# Designing a nanobody against a bacterial DUF1330 domain-containing protein

Target sequence: MAAYVIGIVRIRDPERYMQEYVPLSGPSVEQYGGRFLARGGAHEVLEGDLGADRVVIIEFDDVEAAQRWWSSPEYEAAKAKRRGASEANFFLVEGVSKLG

Starting nanobody, numbered sequentially along the chain like the target: QVQLVESGGRLVQTGGSLRLSCAASGDTRNIELMGWFRQAPGKEREFVAAIMWSQPITYYADSVAGRFTISRDNAKNTVALQMNSLKPEDTAIYYCAALSASPPSRSKLYWGQGTQVTVSS

Modelled complex:
Amino acid sequence: MAAYVIGIVRIRDPERYMQEYVPLSGPSVEQYGGRFLARGGAHEVLEGDLGADRVVIIEFDDVEAAQRWWSSPEYEAAKAKRRGASEANFFLVEGVSKLG
Amino acid sequence: QVQLVESGGRLVQTGGSLRLSCAASGDTRNIELMGWFRQAPGKEREFVAAIMWSQPITYYADSVAGRFTISRDNAKNTVALQMNSLKPEDTAIYYCAALSASPPSRSKLYWGQGTQVTVSS
């Protein structure tokens, strides 16, 4: 079953986010077979208070693939650049079977 | 493969105003942010302002907040920086920057050649 990583991001340090984080994080996702379904596109809060600047949704073939990316040396290097530059909540969610 | 061209830099007096413009061309489909950096002689390049391409969210360095306004025209692939209440310490080469994320393997920040802003006393 597909797995989805969802990121809810508030950018605090745009310079570091732009120059250091995104150039490392983007390639790491592709390297580990992730596919962006949403990447900072326009979003609208329909109910509640999300407080996000940027929302991402990344699809992986399965939970294990998503976990390999999340703990990979490539993404760990990117994650280090994100610390202090953004406040973020990241979730891993297993998808449903298309046949039930 | 994003190309950025700045315009509008010139000499102005302290307290004056100036508007910079930056046009993006090439593969502009997945620009996430555009913004402005500046570099004064003998100093490191520093962040000035940025704007999200798909949302009306802006960011400003503390040193320019309240004086500078960034805006965008998505149809023309341009950003502008309105600079008011200019001070001598705003003197710098101003660089346009665009963050492209497509394809993910080539996520990177693109830079223009810069435009000189000089604020005289």

All the structures and binding outcomes that follow were predicted by computer, and none was measured.

## CDR1, CDR2 and the surface around the target's Met18

We begin with a design that changed the nanobody's leucine 33 to phenylalanine and serine 54 to alanine. Predicted affinity was higher, and it became the incumbent, the best design so far. Leu33 had reached only the target's Met18, whereas the larger ring also lay against Ile11 and Tyr17. Ala54 sat on the target's Gly41 and Ala42, just as serine had. Fuller coverage of a hydrophobic patch was the likely benefit, although the two substitutions were not separated.

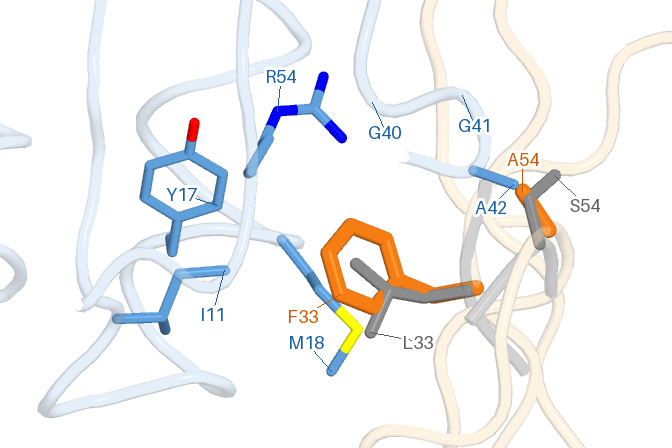
Leucine 33 to phenylalanine and serine 54 to alanine near the target's Ile11, Tyr17, Met18, Gly41 and Ala42, with old side chains gray, new ones orange and target residues blue. Only one of the repeated predictions is pictured each time, with dashes for its possible hydrogen bonds; some don't hold up in repeat predictions, and the text doesn't count them.

## The CDR2 and CDR3 edges

Next came glutamine 55 to alanine with proline 104 to asparagine, which underperformed badly in silico. Gln55 had hydrogen-bonded to the target's His43, and Pro104 had rested on its Gly26, Glu30 and Phe36. Neither replacement kept a stable contact, so both loops lost a foothold.

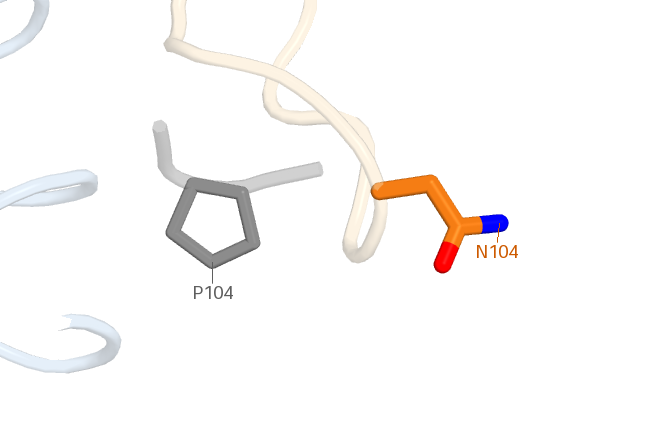
Proline 104 to asparagine, with the old binder laid onto the new pose and no target residue near enough to draw.

The same pair was then joined by glutamate 32 to aspartate. Predicted affinity was lower than the incumbent's, though less severely. The shorter acid kept the salt bridge to the target's Arg54 but let go of Arg39, while Ala55 touched Ala42 and Asn104 grazed Glu30. Aspartate apparently softened the loss, for reasons these contacts left unclear.

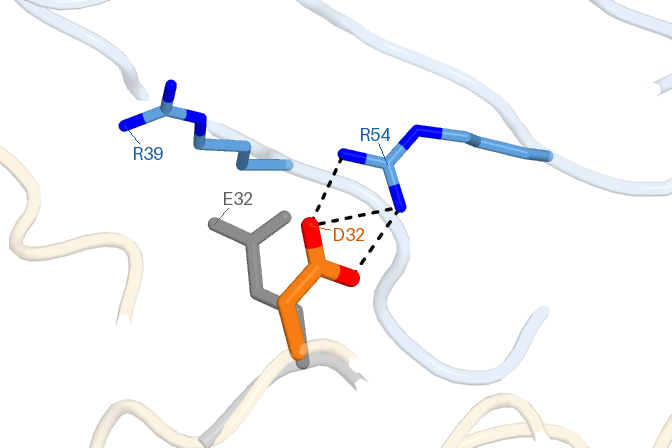
Glutamate 32 to aspartate beside the target's Arg39 and Arg54.

Changing glutamate 32 to serine and serine 105 to methionine gave a much lower predicted affinity. No reliable pose emerged, so we can only consider what was removed: the charge paired with the target's Arg39 and Arg54, and the hydroxyl bonded to its Glu30.

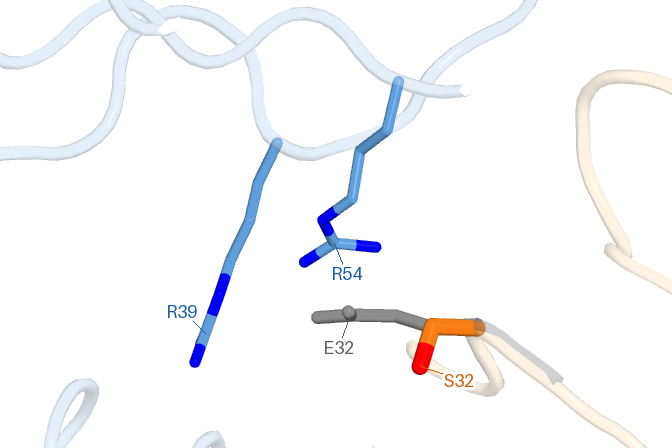
Glutamate 32 to serine, laid onto the earlier design's pose by the target's Arg39 and Arg54.

## Around the target's Arg39 and Arg54

Glutamate 32 to aspartate returned, now with leucine 109 to methionine. This design outperformed the incumbent in silico and replaced it. Asp32 again paired with the target's Arg54 alone, and the binder's Phe33 now leaned on that arginine too. Flexible Met109 reached the target's Met18 as well as Gln19, where leucine had touched only Gln19. Evidently, bridging to both arginines was unnecessary.

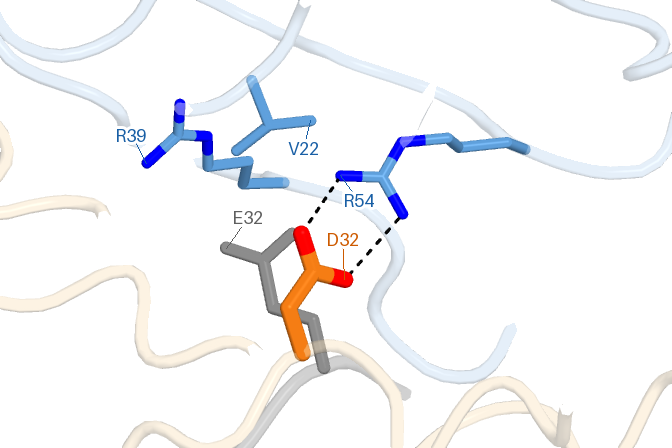
Glutamate 32 to aspartate with the target's Val22, Arg39 and Arg54.

With tyrosine 59 to phenylalanine and serine 107 to methionine, predicted affinity was lower. Phe59 still covered the target's Ile11 and Pro14 but had no hydroxyl to offer Asp53. Met107 pressed against the target's Arg39 where serine had hydrogen-bonded, and the binder's Ala101 lost that arginine altogether. Trading polar bonds for nonpolar contact probably suited these charged partners poorly.

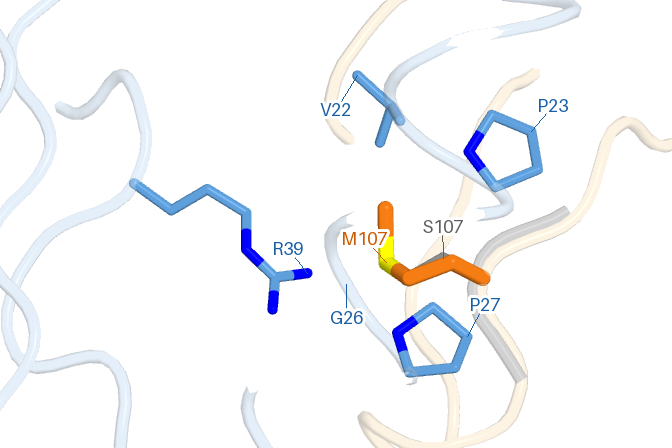
Serine 107 to methionine among the target's Val22, Pro23, Gly26, Pro27 and Arg39.

The following design combined methionine 52 to glutamine, alanine 101 to valine and proline 104 to aspartate. It outperformed in silico and took over as incumbent. Where methionine had only made packing contacts, the amide of Gln52 hydrogen-bonded to the target's Arg54 and the backbone of Asp53. Val101 stayed against the target's Arg39 but lost the backbone bond.

Notice that Asp104 gave up proline's packing and sat near the target's like-charged Glu30, while the binder's Ser105 exchanged its bonds to Glu30 for contact with Gly26 and Phe36. The new bonds at 52 may have outweighed these apparent costs, but no substitution was tested alone.

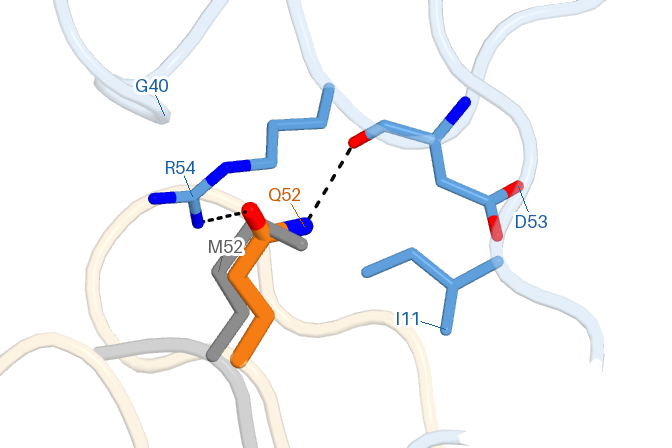
Methionine 52 to glutamine beside the target's Ile11, Gly40, Asp53 and Arg54.

## The target's Ile11 and its neighbours

Phenylalanine 33 to lysine, valine 101 to asparagine and aspartate 104 to glutamate together underperformed by a wide margin in silico. The complex could not be placed with confidence. Plausibly, lysine brought a positive charge into a hydrophobic patch bordered by the target's Arg54, though the two CDR3 changes may have contributed.

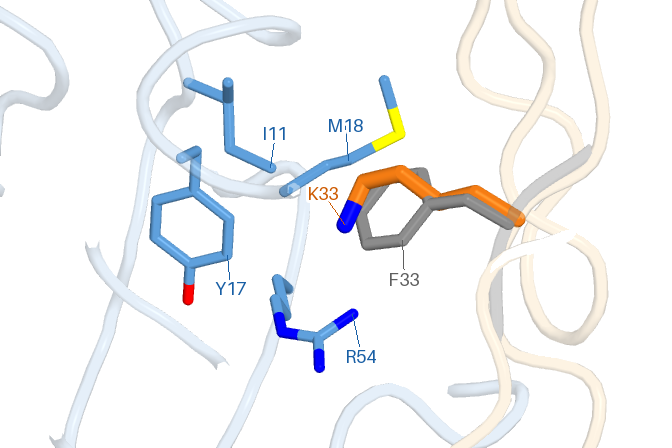
Phenylalanine 33 to lysine, laid onto the earlier design's pose by the target's Ile11, Tyr17, Met18 and Arg54.

For isoleucine 57 to arginine with tyrosine 59 to lysine, predicted affinity was far lower. Both original residues had contacted the target's Asp53, so you might expect positive charges to help. Yet no dependable pose appeared, and lysine removed the ring that had covered the target's Ile11 and Pro14.

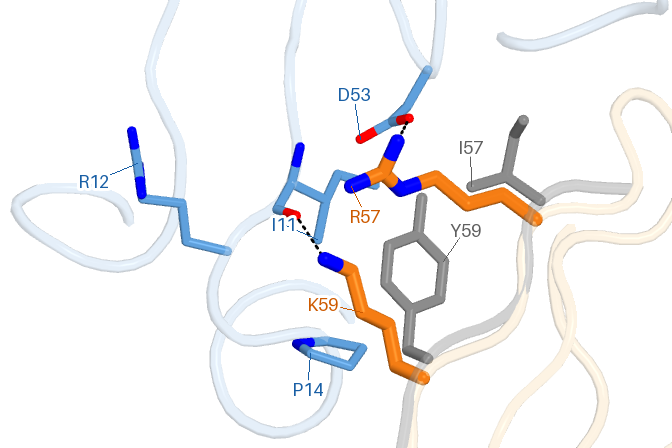
Isoleucine 57 to arginine and tyrosine 59 to lysine near the target's Ile11, Arg12, Pro14 and Asp53.

Another design took phenylalanine 33 to histidine and serine 105 to arginine, and it underperformed heavily in silico. The smaller, more polar ring kept only the target's Met18, losing Ile11, Tyr17 and Arg54. Arg105 added contact with the target's Glu30 and a bond to the Gly34 backbone, which apparently could not compensate.

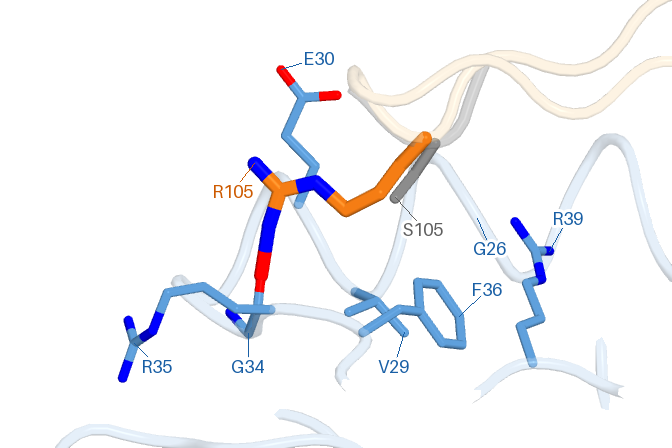
Serine 105 to arginine among the target's Gly26, Glu30, Gly34 and Phe36.

## CDR2 and the target's Gly40 to His43 loop

Glutamine 52 to tryptophan, paired with glutamine 55 to phenylalanine, left predicted affinity much lower. The glutamines had bonded to the target's Arg54 and to the backbone at Asp53 and His43. With no trustworthy pose for the variant, we can only infer that bulky rings were poor stand-ins for these amides.

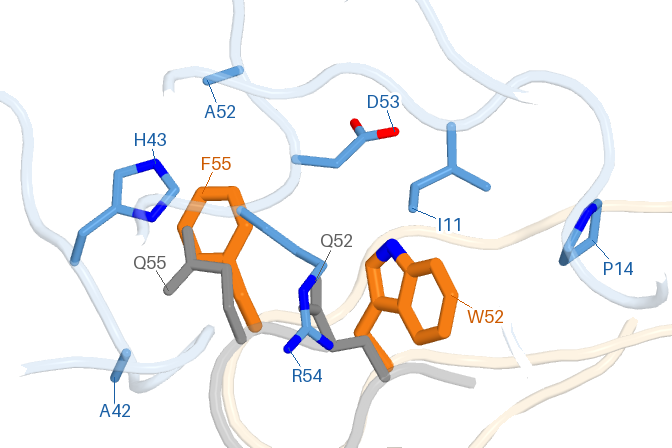
Glutamine 52 to tryptophan and glutamine 55 to phenylalanine near the target's Ala42, His43, Asp53 and Arg54.

Then came alanine 54 to serine with glutamine 55 to alanine, which underperformed in silico. Ala54 had rested on the target's Gly41, whereas serine merely brushed the loop. Ala55 touched the target's Gly41 and Ala42 but lost His43 and its backbone bond, again suggesting that glutamine's reach and polarity mattered.

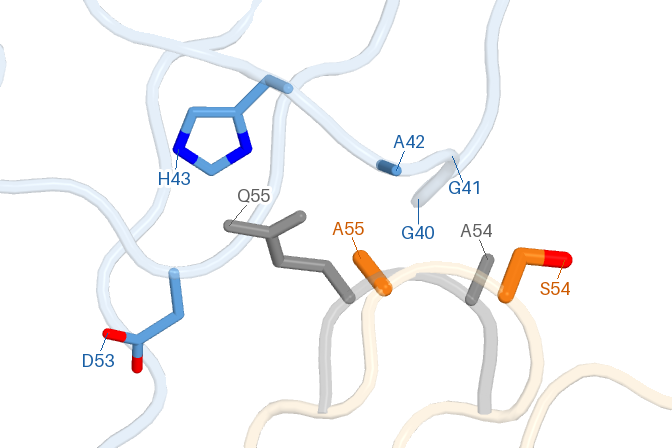
Alanine 54 to serine and glutamine 55 to alanine along the target's Gly40, Gly41, Ala42 and His43.

## The Ile11 patch and the CDR3 rim

Phenylalanine 33 to leucine with isoleucine 57 to tyrosine gave a sharply lower predicted affinity. Tyr57 kept the target's Asp53 and added His43 and a bond to the Ala52 backbone. Leu33, however, touched only the target's Met18, as it had at the start. Uncovering the patch probably cost more than tyrosine supplied.

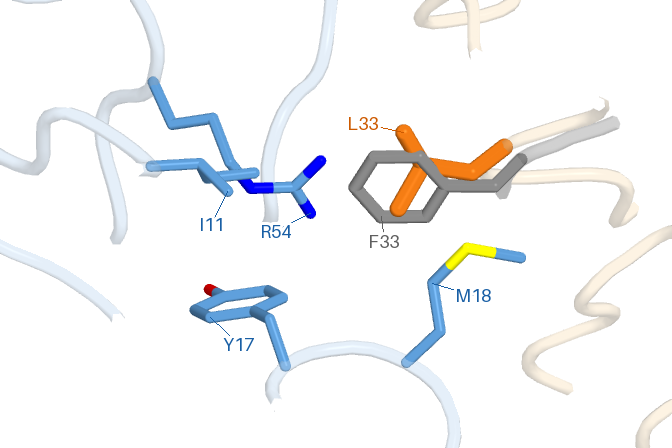
Phenylalanine 33 to leucine with the target's Ile11, Tyr17, Met18 and Arg54.

When aspartate 32 to leucine accompanied tyrosine 59 to tryptophan, the design greatly underperformed in silico. Leu32 lay against the target's Arg39 but could form no salt bridge with Arg54. Trp59 still covered the target's Ile11 and Pro14, but hydrogen-bonded to the Ile11 backbone instead of Asp53.

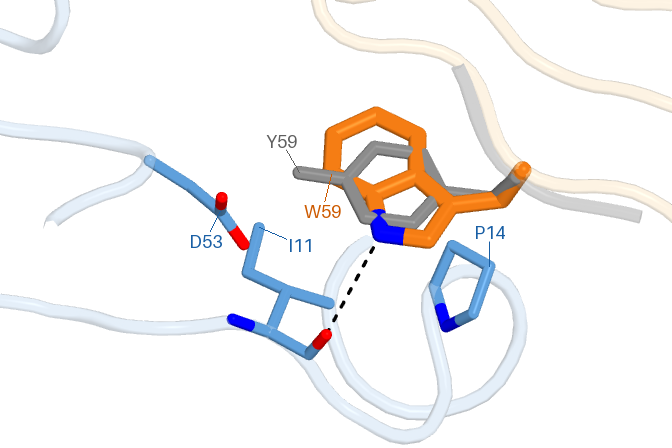
Tyrosine 59 to tryptophan beside the target's Ile11, Pro14 and Asp53.

Tyrosine 59 to tryptophan was also tried with serine 105 to arginine. Predicted affinity was lower than the incumbent's. Trp59 made the same exchange, and Arg105 left the target's Gly26 while reaching Glu30 and the Gly34 backbone. Each substitution had fared worse beside a change at 32 or 33, which hinted at the importance of those CDR1 positions.

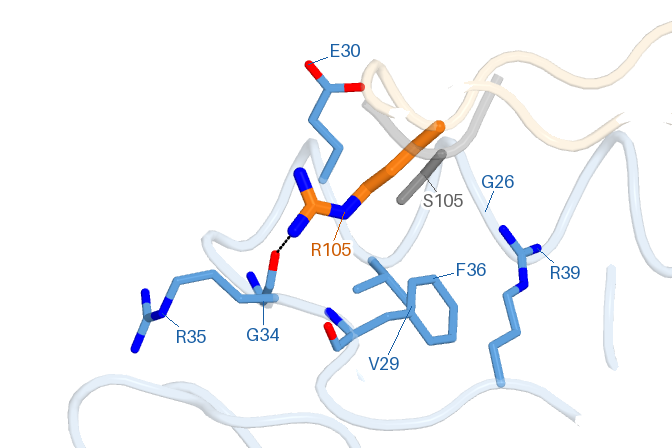
Serine 105 to arginine near the target's Gly26, Glu30, Gly34 and Phe36.

A design with phenylalanine 33 to methionine and serine 107 to threonine underperformed considerably in silico. Thr107 settled onto the target's Val22 and Pro23, which serine had only skimmed. Met33 held the target's Ile11 and Met18 but lost Tyr17 and Arg54, and the binder's Gln52 lost its bond to Arg54. Hydrophobicity without the broad ring seemed insufficient.

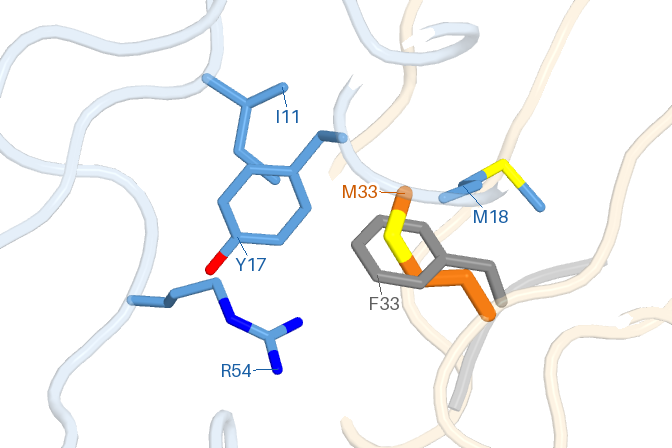
Phenylalanine 33 to methionine with the target's Ile11, Tyr17, Met18 and Arg54.

Combining phenylalanine 33 to methionine, leucine 99 to glutamine and serine 105 to histidine also made predicted affinity far lower. Met33 now reached only the target's Met18. Gln99 gained a bond to that residue's backbone but put a polar group against Met18 and Val22, where leucine had been. His105 kept serine's partners, so poorer hydrophobic packing was the likelier cause.

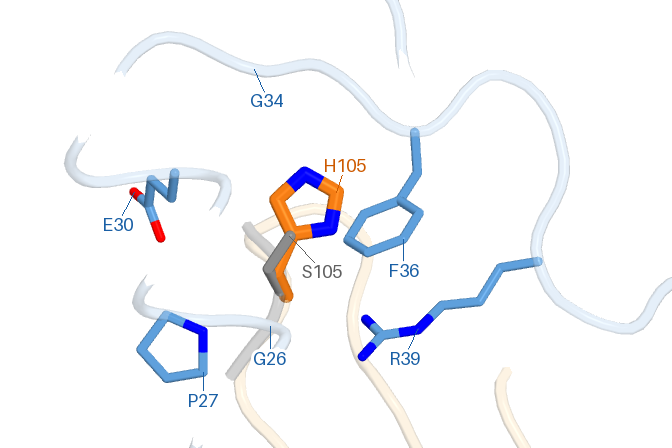
Serine 105 to histidine among the target's Gly26, Pro27, Glu30 and Phe36.

## What this target wants from a binder

The best design was the incumbent carrying Asp32, Phe33, Gln52, Ala54, Val101, Asp104 and Met109. Its predicted affinity was far higher than the starting nanobody's, and its interface was modelled with confidence.

Final sequence: QVQLVESGGRLVQTGGSLRLSCAASGDTRNIDFMGWFRQAPGKEREFVAAIQWAQPITYYADSVAGRFTISRDNAKNTVALQMNSLKPEDTAIYYCAALSVSPDSRSKMYWGQGTQVTVSS

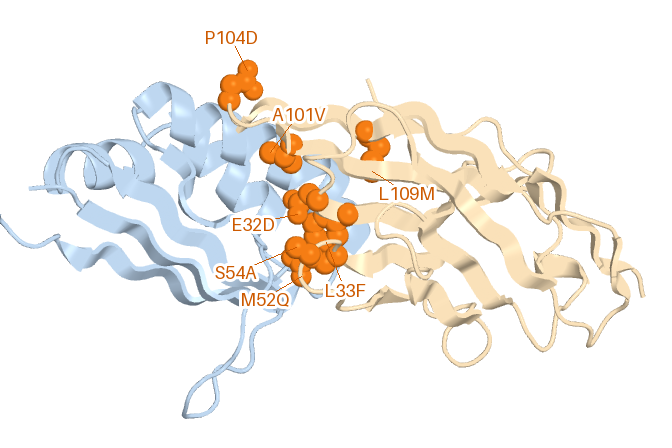
The final complex, with the target pale blue, the binder pale orange and side chains that differ from the start as orange spheres.

Because substitutions always came in groups, the lessons are inferences. The predictions favored a hydrophobic centre, with the binder's Phe33 spanning the target's Ile11, Tyr17 and Met18, and its Leu99 covering Met18 and Val22. Around that centre, they favored well-placed polar groups: an acid at 32 for the target's Arg54, glutamine at 52 for Arg54 and the Asp53 backbone, and glutamine at 55 for His43. Tyrosine at 59 served both roles, covering the target's Ile11 and Pro14 while bonding to Asp53.

CDR3 accepted some change at 101, 104 and 109, but designs with anything larger than serine at 105 or 107 underperformed in silico. Above all, the predictions argued against replacing the ring at 33, neutralizing 32, stripping the amides from 52 and 55, or putting positive charges at 57 and 59. New contacts at the rim never made up for a poorly covered centre.